# Editing an antibody against a Parcubacteria endonuclease

The starting design is an antibody Fv modelled against an endonuclease from the Parcubacteria group. Its heavy CDR-H3 meets a target strand, with CDR-H1 and CDR-H2 reaching nearby helices, while the light chain covers more of the strand and another helix. All structures and outcomes here are computed predictions rather than measurements, and real binding may differ.

Target: MFFVYIIENNNGKLYIGQTYNLEKRILGHNELGKGYTSKFRPWKLVYSEKFDSRKEAMEREKYLKTGVGREWIKDNIKRA

Starting design: VH: EVQLVESGGGLVQPGKSLKLSCEASGFSIVGLALHWVRQAPGRGLESVAYISYNSKSKKYADAVKGRFTVSRDNAKNLLFLQMNILKSEDTAMYYCARDYGSGLYWGQGTMVTVSS VL: DIQMTQSPSSLPASLGDRVTINCQASQDIQRNVNWYQQKPGKAPKLLIYYANLLADGVPSRFSGSGSGRDSSFTISSLESEDIGSYYCQQSLADPDTFGPGTKLEIK

This is the structural model for those sequences.
């Protein structure tokens, strides 16, 4: 099972990712990782979506990272 | 103003067919995964069907596989459940729900009764 | 399919009580558990998602915890409007499956 997810920080910044293990990936964002997202902790899960294959998950992630996908997020993902 | 409204329920004899509709208003179903969940009288919740955001993945409870078909019409903002070969065990309140990935938002339900 | 169980099945409690409902999955579901409240004659309403996150507009007296196979849901101080049935749901694998429900009654 593969996940496409969206996390949000306290300032409303969003990050879109793909993973086979949602729990480990979010732990990485909030505690263990050193990449881009480590600079903007803490992160809260606000969306996830399951897929049977990595290809499907990658296609969805790619869509959500487009301008059309970002508009979809604004219209459909409620914050606060 | 944001709501899901199920329709098409009613009394039907075993072996017959029924098609449920779910109309979304105040939002677009484009890009959302959608669910049908049922609740037999006095019983708990049971997932019935799932359809992915692009309709390429459809999943069904074992009890309804081969009998029920989920579909969506994004242009009309509709979700459907075609129910064939109905059995008394299918008697339940049927809810449609939108999937935020972080949980379900439910309609009010439509009642289906399968009885001779 | 992942089977979900709940305990207790029925829970009589007094106003102001701290109440806890437990949920157990047949396999590791990590933090992929949601909790719903269903008041009599109404559709279910999401309270908790991803084990411990509050849905929008849900009072802070509701909380959740758990990872792996075991999850719990707590009302810190029971109020009269909390009467209804409570369901856990796993969202790790398709199909999503629900616990059998816990009926909460004010005695």
């Amino acid at each position: 099972m593969f996940f496409v997810y969206i996390i949000e920080n306290n300032n409303g910044k969003l990050y879109i990712g793909q993973t086979y293990n949602l729990e480990k990936r979010i732990l990485g964002h909030n505690e263990l990782g050193k990449g881009y997202t480590s600079k903007f902790r803490p992160w809260k899960l606000v969306y996830s979506e399951k897929f049977d294959s990595r290809k499907e998950a990658m296609e969805r992630e790619k869509y959500l990272k487009t301008g059309v996908g970002r508009e979809w997020i604004k219209d459909n993902i409620k914050r606060a | 103003e944001v709501q899901l409204v199920e329709s098409g329920g009613g009394l039907v004899q075993p072996g017959k067919s029924l098609k449920l509709s779910c109309e979304a208003s105040g939002f677009s179903i484009v890009g959302l995964a959608l669910h049908w969940v049922r609740q037999a009288p006095g019983r708990g919740l049971e997932s019935v069907a799932y359809i992915s955001y692009n309709s390429k993945s459809k999943k069904y409870a074992d009890a309804v596989k081969g009998r029920f078909t989920v579909s969506r019409d994004n242009a009309k903002n509709l979700l459907f459940l075609q129910m064939n070969i109905l059995k008394s065990e299918d008697t339940a309140m049927y809810y449609c729900a939108r999937d935020y990935g972080s949980g379900l938002y439910w309609g009010q339900g439509t009642m289906v009764t399968v009885s001779s | 399919d992942i089977q979900m169980t709940q305990s207790p099945s029925s829970l009589p409690a007094s106003l102001g009580d701290r109440v806890t409902i437990n949920c157990q999955a047949s396999q590791d579901i990590q933090r992929n558990v949601n909790w719903y409240q269903q008041k009599p004659g109404k559709a279910p309403k999401l309270l908790i998602y991803y084990a411990n996150l509050l849905a929008d507009g849900v009072p802070s007296r509701f909380s959740g915890s758990g990872s792996g196979r075991d999850s719990s849901f707590t009302i810190s101080s029971l109020e009269s409007e909390d009467i209804g049935s409570y369901y856990c749901q796993q969202s790790l694998a398709d199909p999503d499956t629900f616990g059998p429900g816990t009926k909460l009654e004010i005695k």

Residues are numbered sequentially along each chain, not by an antibody scheme.

## 1. Light Leu92→Thr

Light Leu92→Thr in CDR-L3 is level with the starting design by the score. Leucine rests against target Phe3, whereas threonine only grazes it, suggesting that this hydrophobic contact is dispensable.

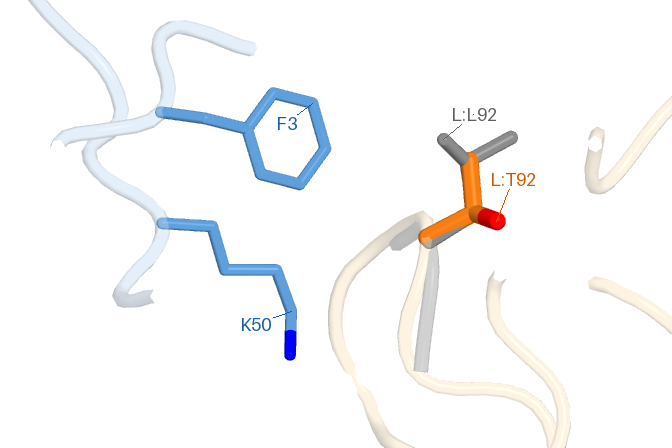
Light Leu92→Thr (old side chain gray, new orange) beside target Phe3 and Lys50 (blue). Each close-up shows one of several predicted models, with close polar atoms joined by dashes; some don't hold up in repeat predictions, and the text doesn't count them.

## 2. Light Tyr49→Arg

The framework edit light Tyr49→Arg leaves the score about unchanged. Arginine preserves the hydrogen bond to the target Leu45 backbone but brings positive charge near target Lys44. Heavy Tyr100 also gains contacts, so opposing effects may cancel.

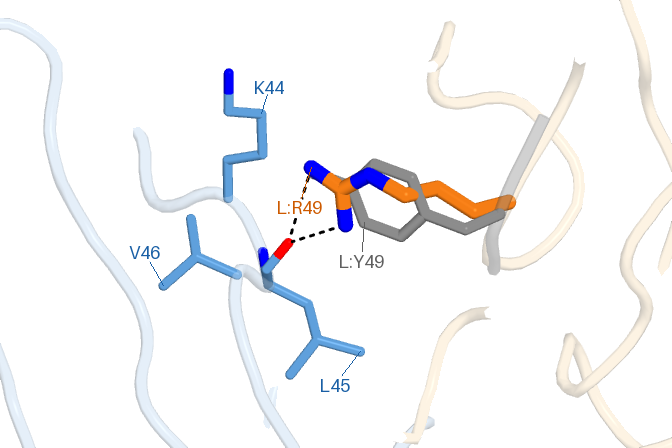
Light Tyr49→Arg with target Lys44, Leu45 and Val46.

## 3. Heavy Tyr100→Phe

In CDR-H3, heavy Tyr100→Phe ties with the running best. Without the hydroxyl, packing against target Asn76 fades to a glancing contact, apparently at little cost.

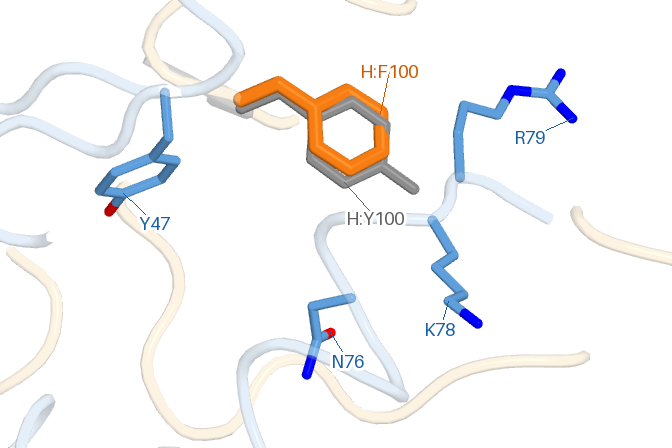
Heavy Tyr100→Phe near target Tyr47, Asn76 and Arg79.

## 4. Heavy Gly31→Asp/light Leu53→Glu

Heavy Gly31→Asp/light Leu53→Glu is far inferior by the score. Originally, the CDR-H1 glycine backbone hydrogen-bonds to target Arg60, and the CDR-L2 leucine lies against target Lys44. The variant cannot be placed reliably on the target, so its contacts are unknown and neither acid can be singled out.

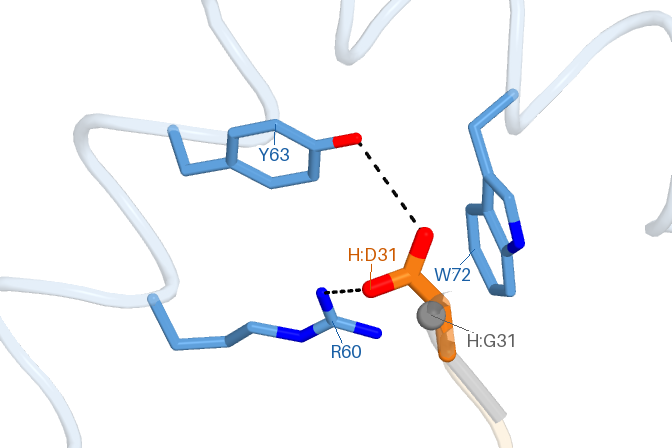
Heavy Gly31→Asp with target Arg60, Tyr63 and Trp72.

## 5. Heavy Tyr50→Trp/Gly101→Glu

Heavy Tyr50→Trp/Gly101→Glu gives an inferior score. In CDR-H2, tryptophan loses tyrosine's faint contact with target Lys50. Heavy position 101 still bonds to target Ser48 through its backbone, but heavy Asp99 now approaches target Glu49. Repulsion between those acids may contribute, though the two edits are not separated.

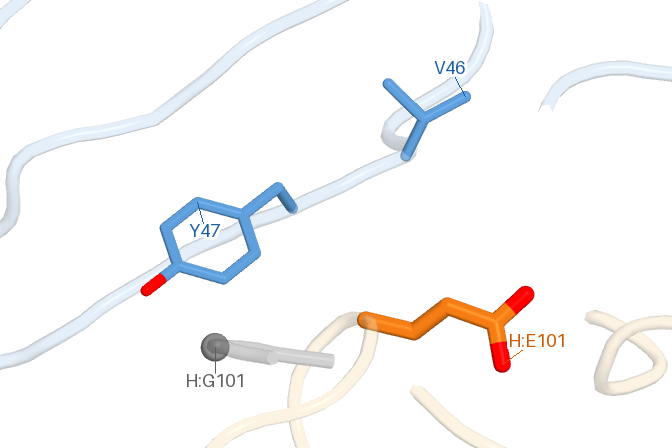
Heavy Gly101→Glu near target Val46 and Tyr47, with the old binder overlaid on the new pose.

## 6. Light Ser91→Ala

With light Ser91→Ala, the score holds steady. This CDR-L3 position hydrogen-bonds to target Lys50 through its backbone, which alanine can do without a hydroxyl.

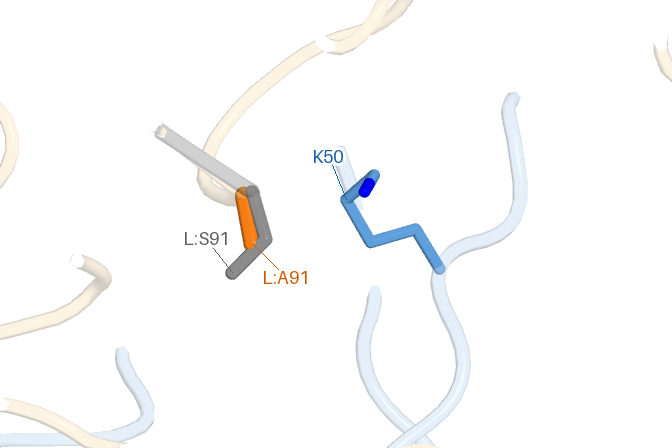
Light Ser91→Ala beside target Lys50.

## 7. Light Asp56→Glu

Light Asp56→Glu in CDR-L2 scores on a par with the running best. Aspartate skims target Lys78, Arg79 and Ala80, and glutamate skims only Arg79. Lengthening an acid at this fringe seems to matter little.

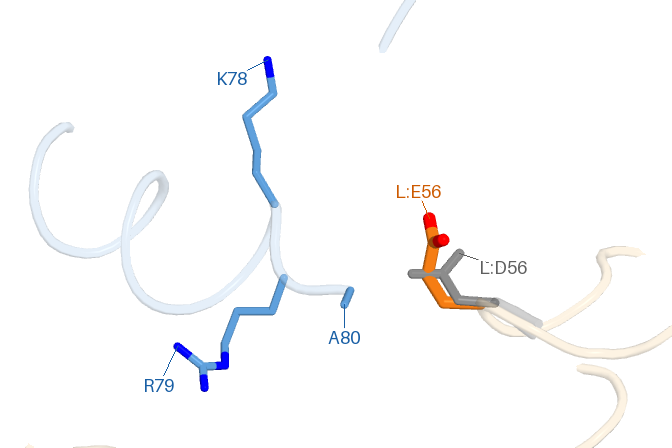
Light Asp56→Glu with target Lys78, Arg79 and Ala80.

## 8. Heavy Ser57→Val

By the score, heavy Ser57→Val in CDR-H2 is inferior. A marginal contact with target Asp52 gives way to one with target Glu56. Such faint contacts explain little, although a small polar residue may suit these acidic surroundings better than valine.

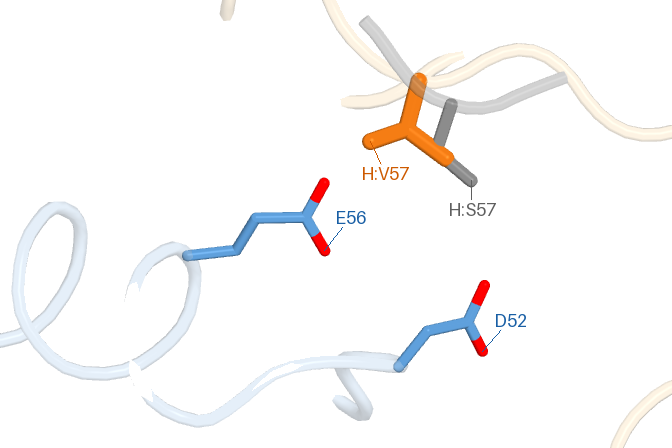
Heavy Ser57→Val near target Asp52 and Glu56.

## 9. Heavy Ser102→Asp

Heavy Ser102→Asp in CDR-H3 is inferior to the running best by the score. Serine brushes target Val46, while aspartate finds no lasting partner. A charge may be costly to accommodate near that hydrophobic residue.

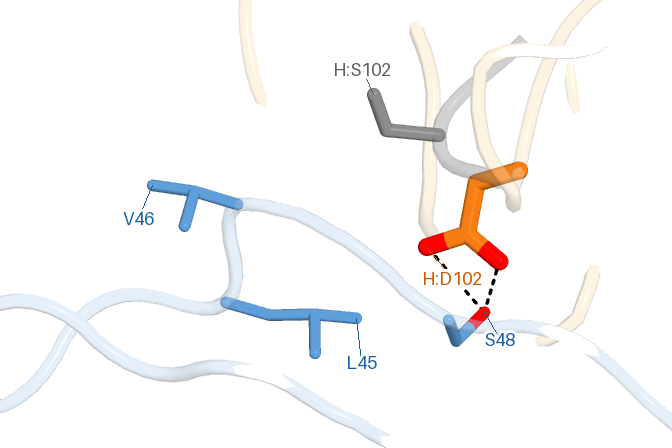
Heavy Ser102→Asp with target Leu45, Val46 and Ser48.

## 10. Heavy Lys59→Gln

The CDR-H2 edit heavy Lys59→Gln scores as inferior. Lysine forms a salt bridge with target Asp52, whereas neutral glutamine holds no consistent contact. Losing the charge pair is the likely cause, and the starting design remains the running best.

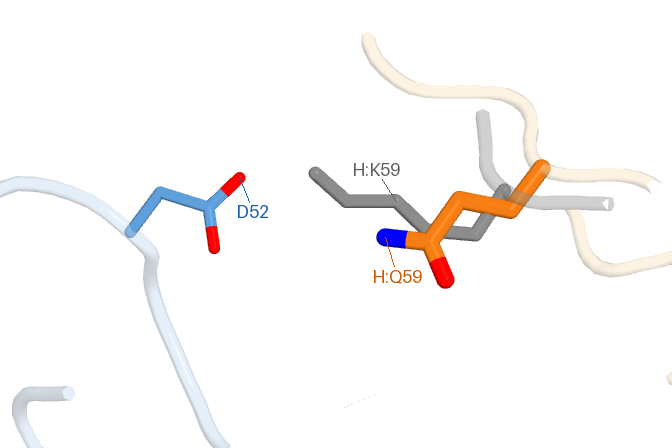
Heavy Lys59→Gln beside target Asp52.

## 11. Heavy Leu32→Phe/light Asp94→Thr

Heavy Leu32→Phe/light Asp94→Thr is superior by the score, and both edits are carried forward. In CDR-H1, leucine packs against target Trp72 alone, while the broader ring also reaches target Tyr47 and Asn76. Heavy Tyr100 gains packing with target Tyr47 and hydrogen bonds to the backbones of target Ser48 and Asn76.

In CDR-L3, threonine gives up a salt bridge to target Lys50 but removes a negative charge near target Asp52. Fuller packing, reduced repulsion or both could account for the gain.

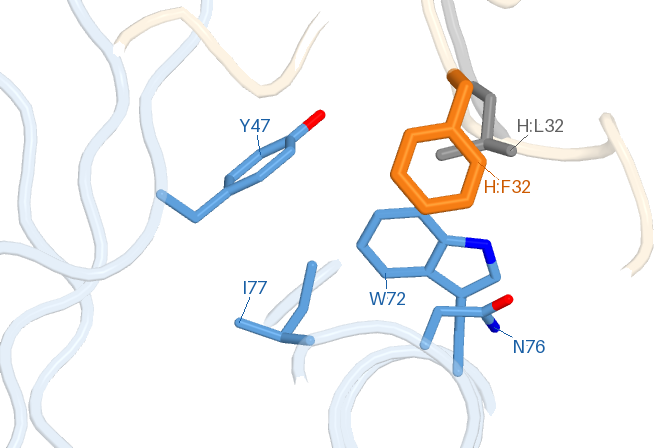
Heavy Leu32→Phe among target Tyr47, Trp72, Asn76 and Ile77.

## 12. Heavy Gly101→Leu/light Ser91→Gly

Against the new running best, heavy Gly101→Leu/light Ser91→Gly is inferior by the score. Leucine meets target Val46, but heavy positions 100 and 101 lose their backbone pairing with target Ser48, which now bonds to heavy Ser102. Light Gly91 keeps the bond to target Lys50. Disturbed strand pairing is a plausible cause, though either edit could contribute.

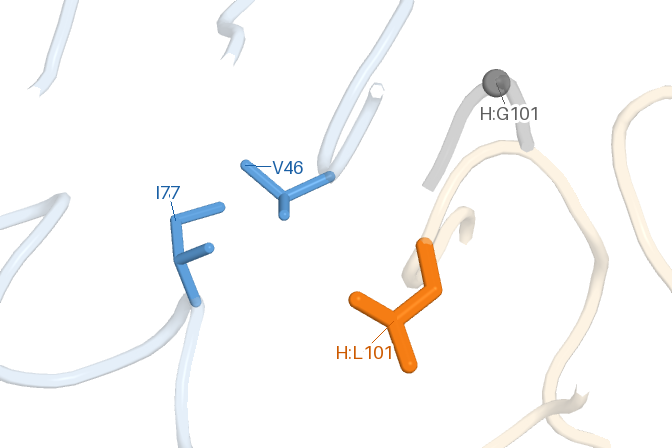
Heavy Gly101→Leu near target Val46 and Ile77, with the old binder overlaid on the new pose.

## 13. Heavy Tyr100→Asp

Heavy Tyr100→Asp earns a superior score and joins the running best. Tyrosine lies against target Tyr47 and Ile77 and bonds to target Ser48 and Asn76, whereas aspartate only grazes the surface. Light Leu53 gains packing with target Leu45, and heavy Phe32 loses it with target Tyr47. These contacts do not explain the gain.

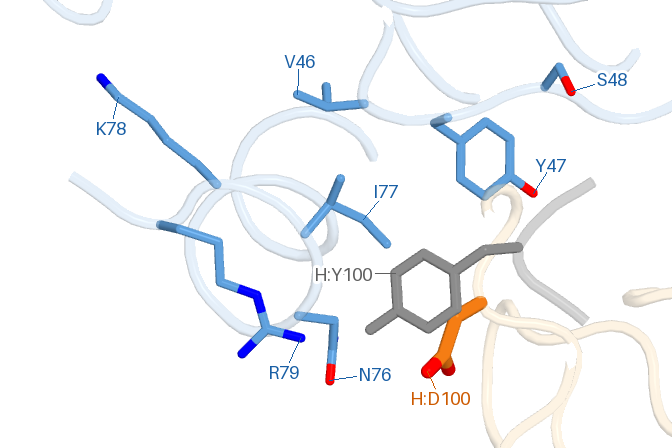
Heavy Tyr100→Asp with target Val46, Tyr47, Ser48, Asn76 and Ile77.

## 14. Light Leu53→Tyr

Light Leu53→Tyr makes little difference to the score and is not kept. Both side chains rest against target Lys44 and Leu45, so the ring seems to add nothing that leucine lacks.

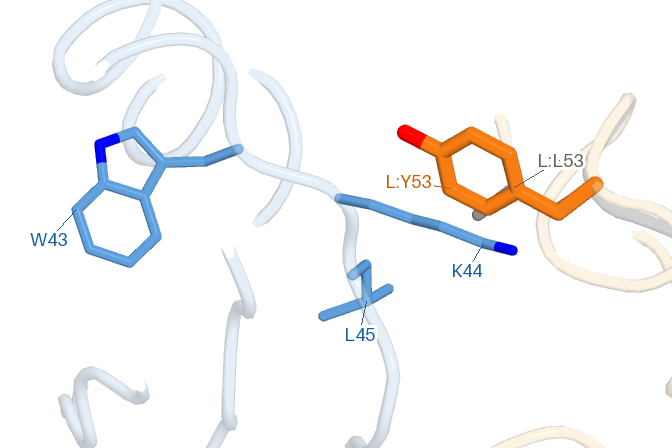
Light Leu53→Tyr beside target Trp43, Lys44 and Leu45.

## 15. Heavy Ser102→Thr/light Tyr49→Glu

The score for heavy Ser102→Thr/light Tyr49→Glu is far inferior. Threonine trades a faint contact with target Val46 for packing against target Leu45 and Tyr47. Glutamate forms a salt bridge with target Arg79, but the light chain loses both the hydrogen bond from position 49 to target Leu45 and light Leu53's packing there. Those losses may outweigh the additions, though neither edit is isolated.

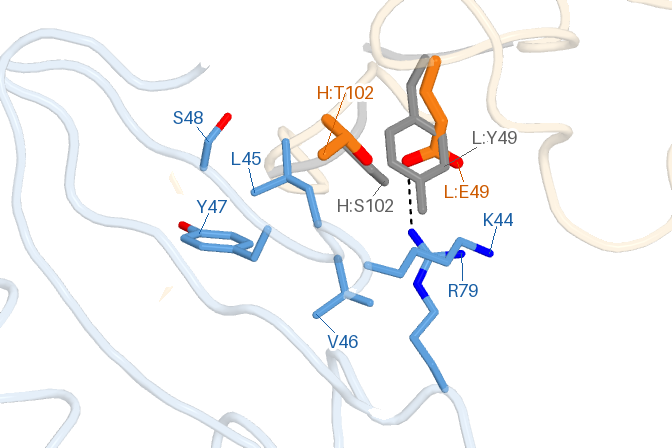
Heavy Ser102→Thr/light Tyr49→Glu with target Leu45, Val46, Tyr47 and Arg79.

## 16. Heavy Gly101→Ser

Heavy Gly101→Ser comes out far inferior by the score. Glycine's backbone hydrogen-bonds to target Ser48, while serine loses that bonding and leans on target Tyr47. Glycine's flexibility may help the loop pair with the strand.

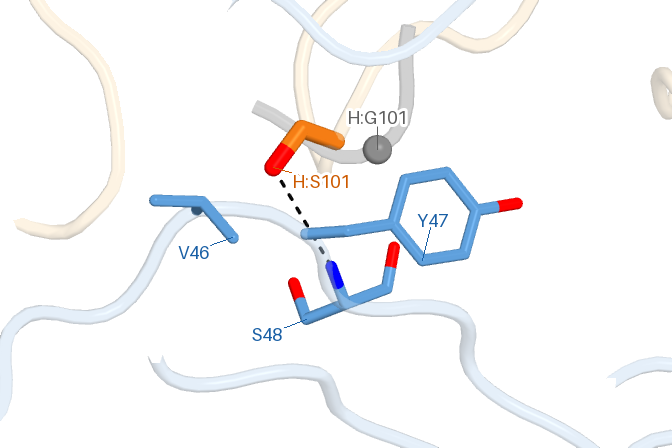
Heavy Gly101→Ser near target Val46, Tyr47 and Ser48.

## 17. Heavy Gly101→Leu/light Leu92→Phe

Heavy Gly101→Leu/light Leu92→Phe roughly matches the running best by the score and is not carried forward. Here heavy Leu101 packs against target Val46 while retaining the backbone pairing with target Ser48, which may be why it is tolerated. Light Phe92 maintains contact with target Phe3. Elsewhere, heavy Asp99 engages target Tyr47 but nears target Glu49, and light Ser91 loses its bond to target Lys50, so effects could also offset each other.

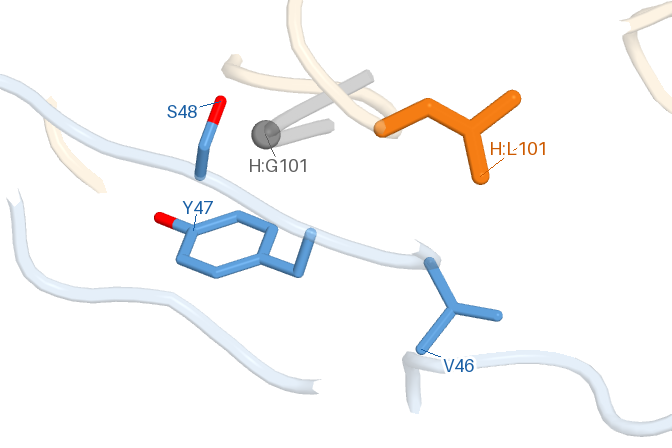
Heavy Gly101→Leu with target Val46, Tyr47 and Ser48.

## 18. Heavy Asp99→Asn

Heavy Asp99→Asn in CDR-H3 is superior by the score and is kept. Aspartate has no stable target contact, whereas asparagine settles against target Tyr47. Heavy Gly101 loses a hydrogen bond to target Ser48 but retains the backbone pairing. A neutral amide probably sits more easily than an acid near target Glu49.

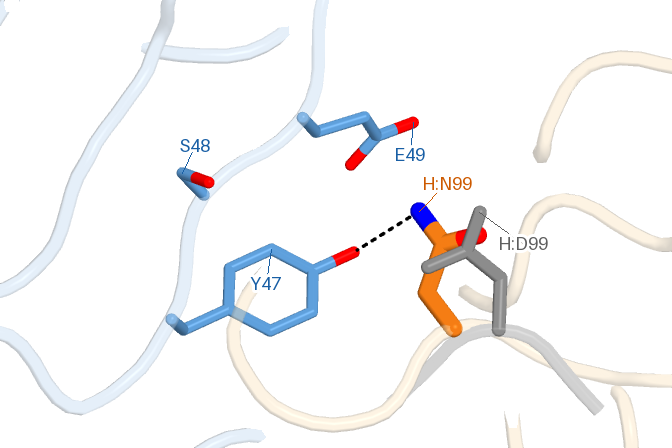
Heavy Asp99→Asn beside target Tyr47, Ser48 and Glu49.

## The resulting design

The overall best is variant 18, combining heavy Leu32→Phe/Asp99→Asn/Tyr100→Asp with light Asp94→Thr. It is far superior to the start by the score, and its interface is predicted with confidence.

Final design: VH: EVQLVESGGGLVQPGKSLKLSCEASGFSIVGFALHWVRQAPGRGLESVAYISYNSKSKKYADAVKGRFTVSRDNAKNLLFLQMNILKSEDTAMYYCARNDGSGLYWGQGTMVTVSS VL: DIQMTQSPSSLPASLGDRVTINCQASQDIQRNVNWYQQKPGKAPKLLIYYANLLADGVPSRFSGSGSGRDSSFTISSLESEDIGSYYCQQSLATPDTFGPGTKLEIK

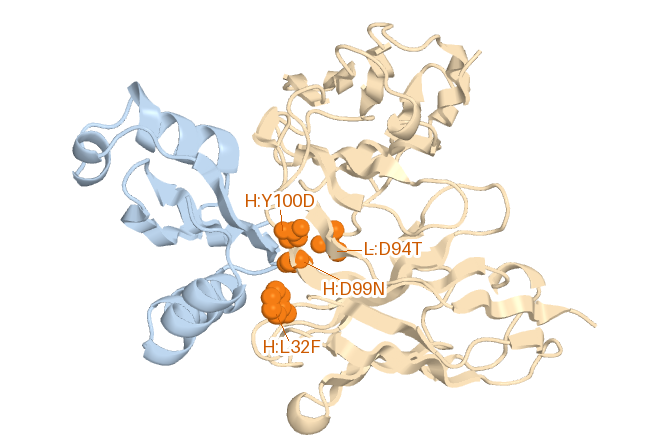
The final complex, with the target pale blue, the binder pale orange and changed side chains as orange spheres.

## What this target wants

The predictions favor a CDR-H3 backbone paired with target Ser48. Glycine is the safest choice at heavy 101, though leucine is tolerated in one combination. Around it, they favor neutral asparagine at heavy 99 against target Tyr47, aspartate at heavy 100 for unclear reasons, and serine at heavy 102.

They also favor a positive side chain at heavy 59 for target Asp52. An aromatic ring at heavy 32 against target Trp72 and neutral threonine at light 94 are supported only as a pair. In the final model, light Tyr49 bonds to the target Leu45 backbone, light Tyr50 covers target Leu22, Ile26 and Leu45, and light Asp96 pairs with target Lys50, though the last two are untested. Light 53, 56, 91 and 92 accept some substitutions without gain.

The predictions disfavor valine at heavy 57, glutamine at heavy 59, serine at heavy 101 and aspartate at heavy 102. They also strongly disfavor acids at heavy 31 and light 53 together, and glutamate at light 49 combined with threonine at heavy 102. Extra packing that costs hydrogen bonds to the target strand's backbone is expected to be a poor trade.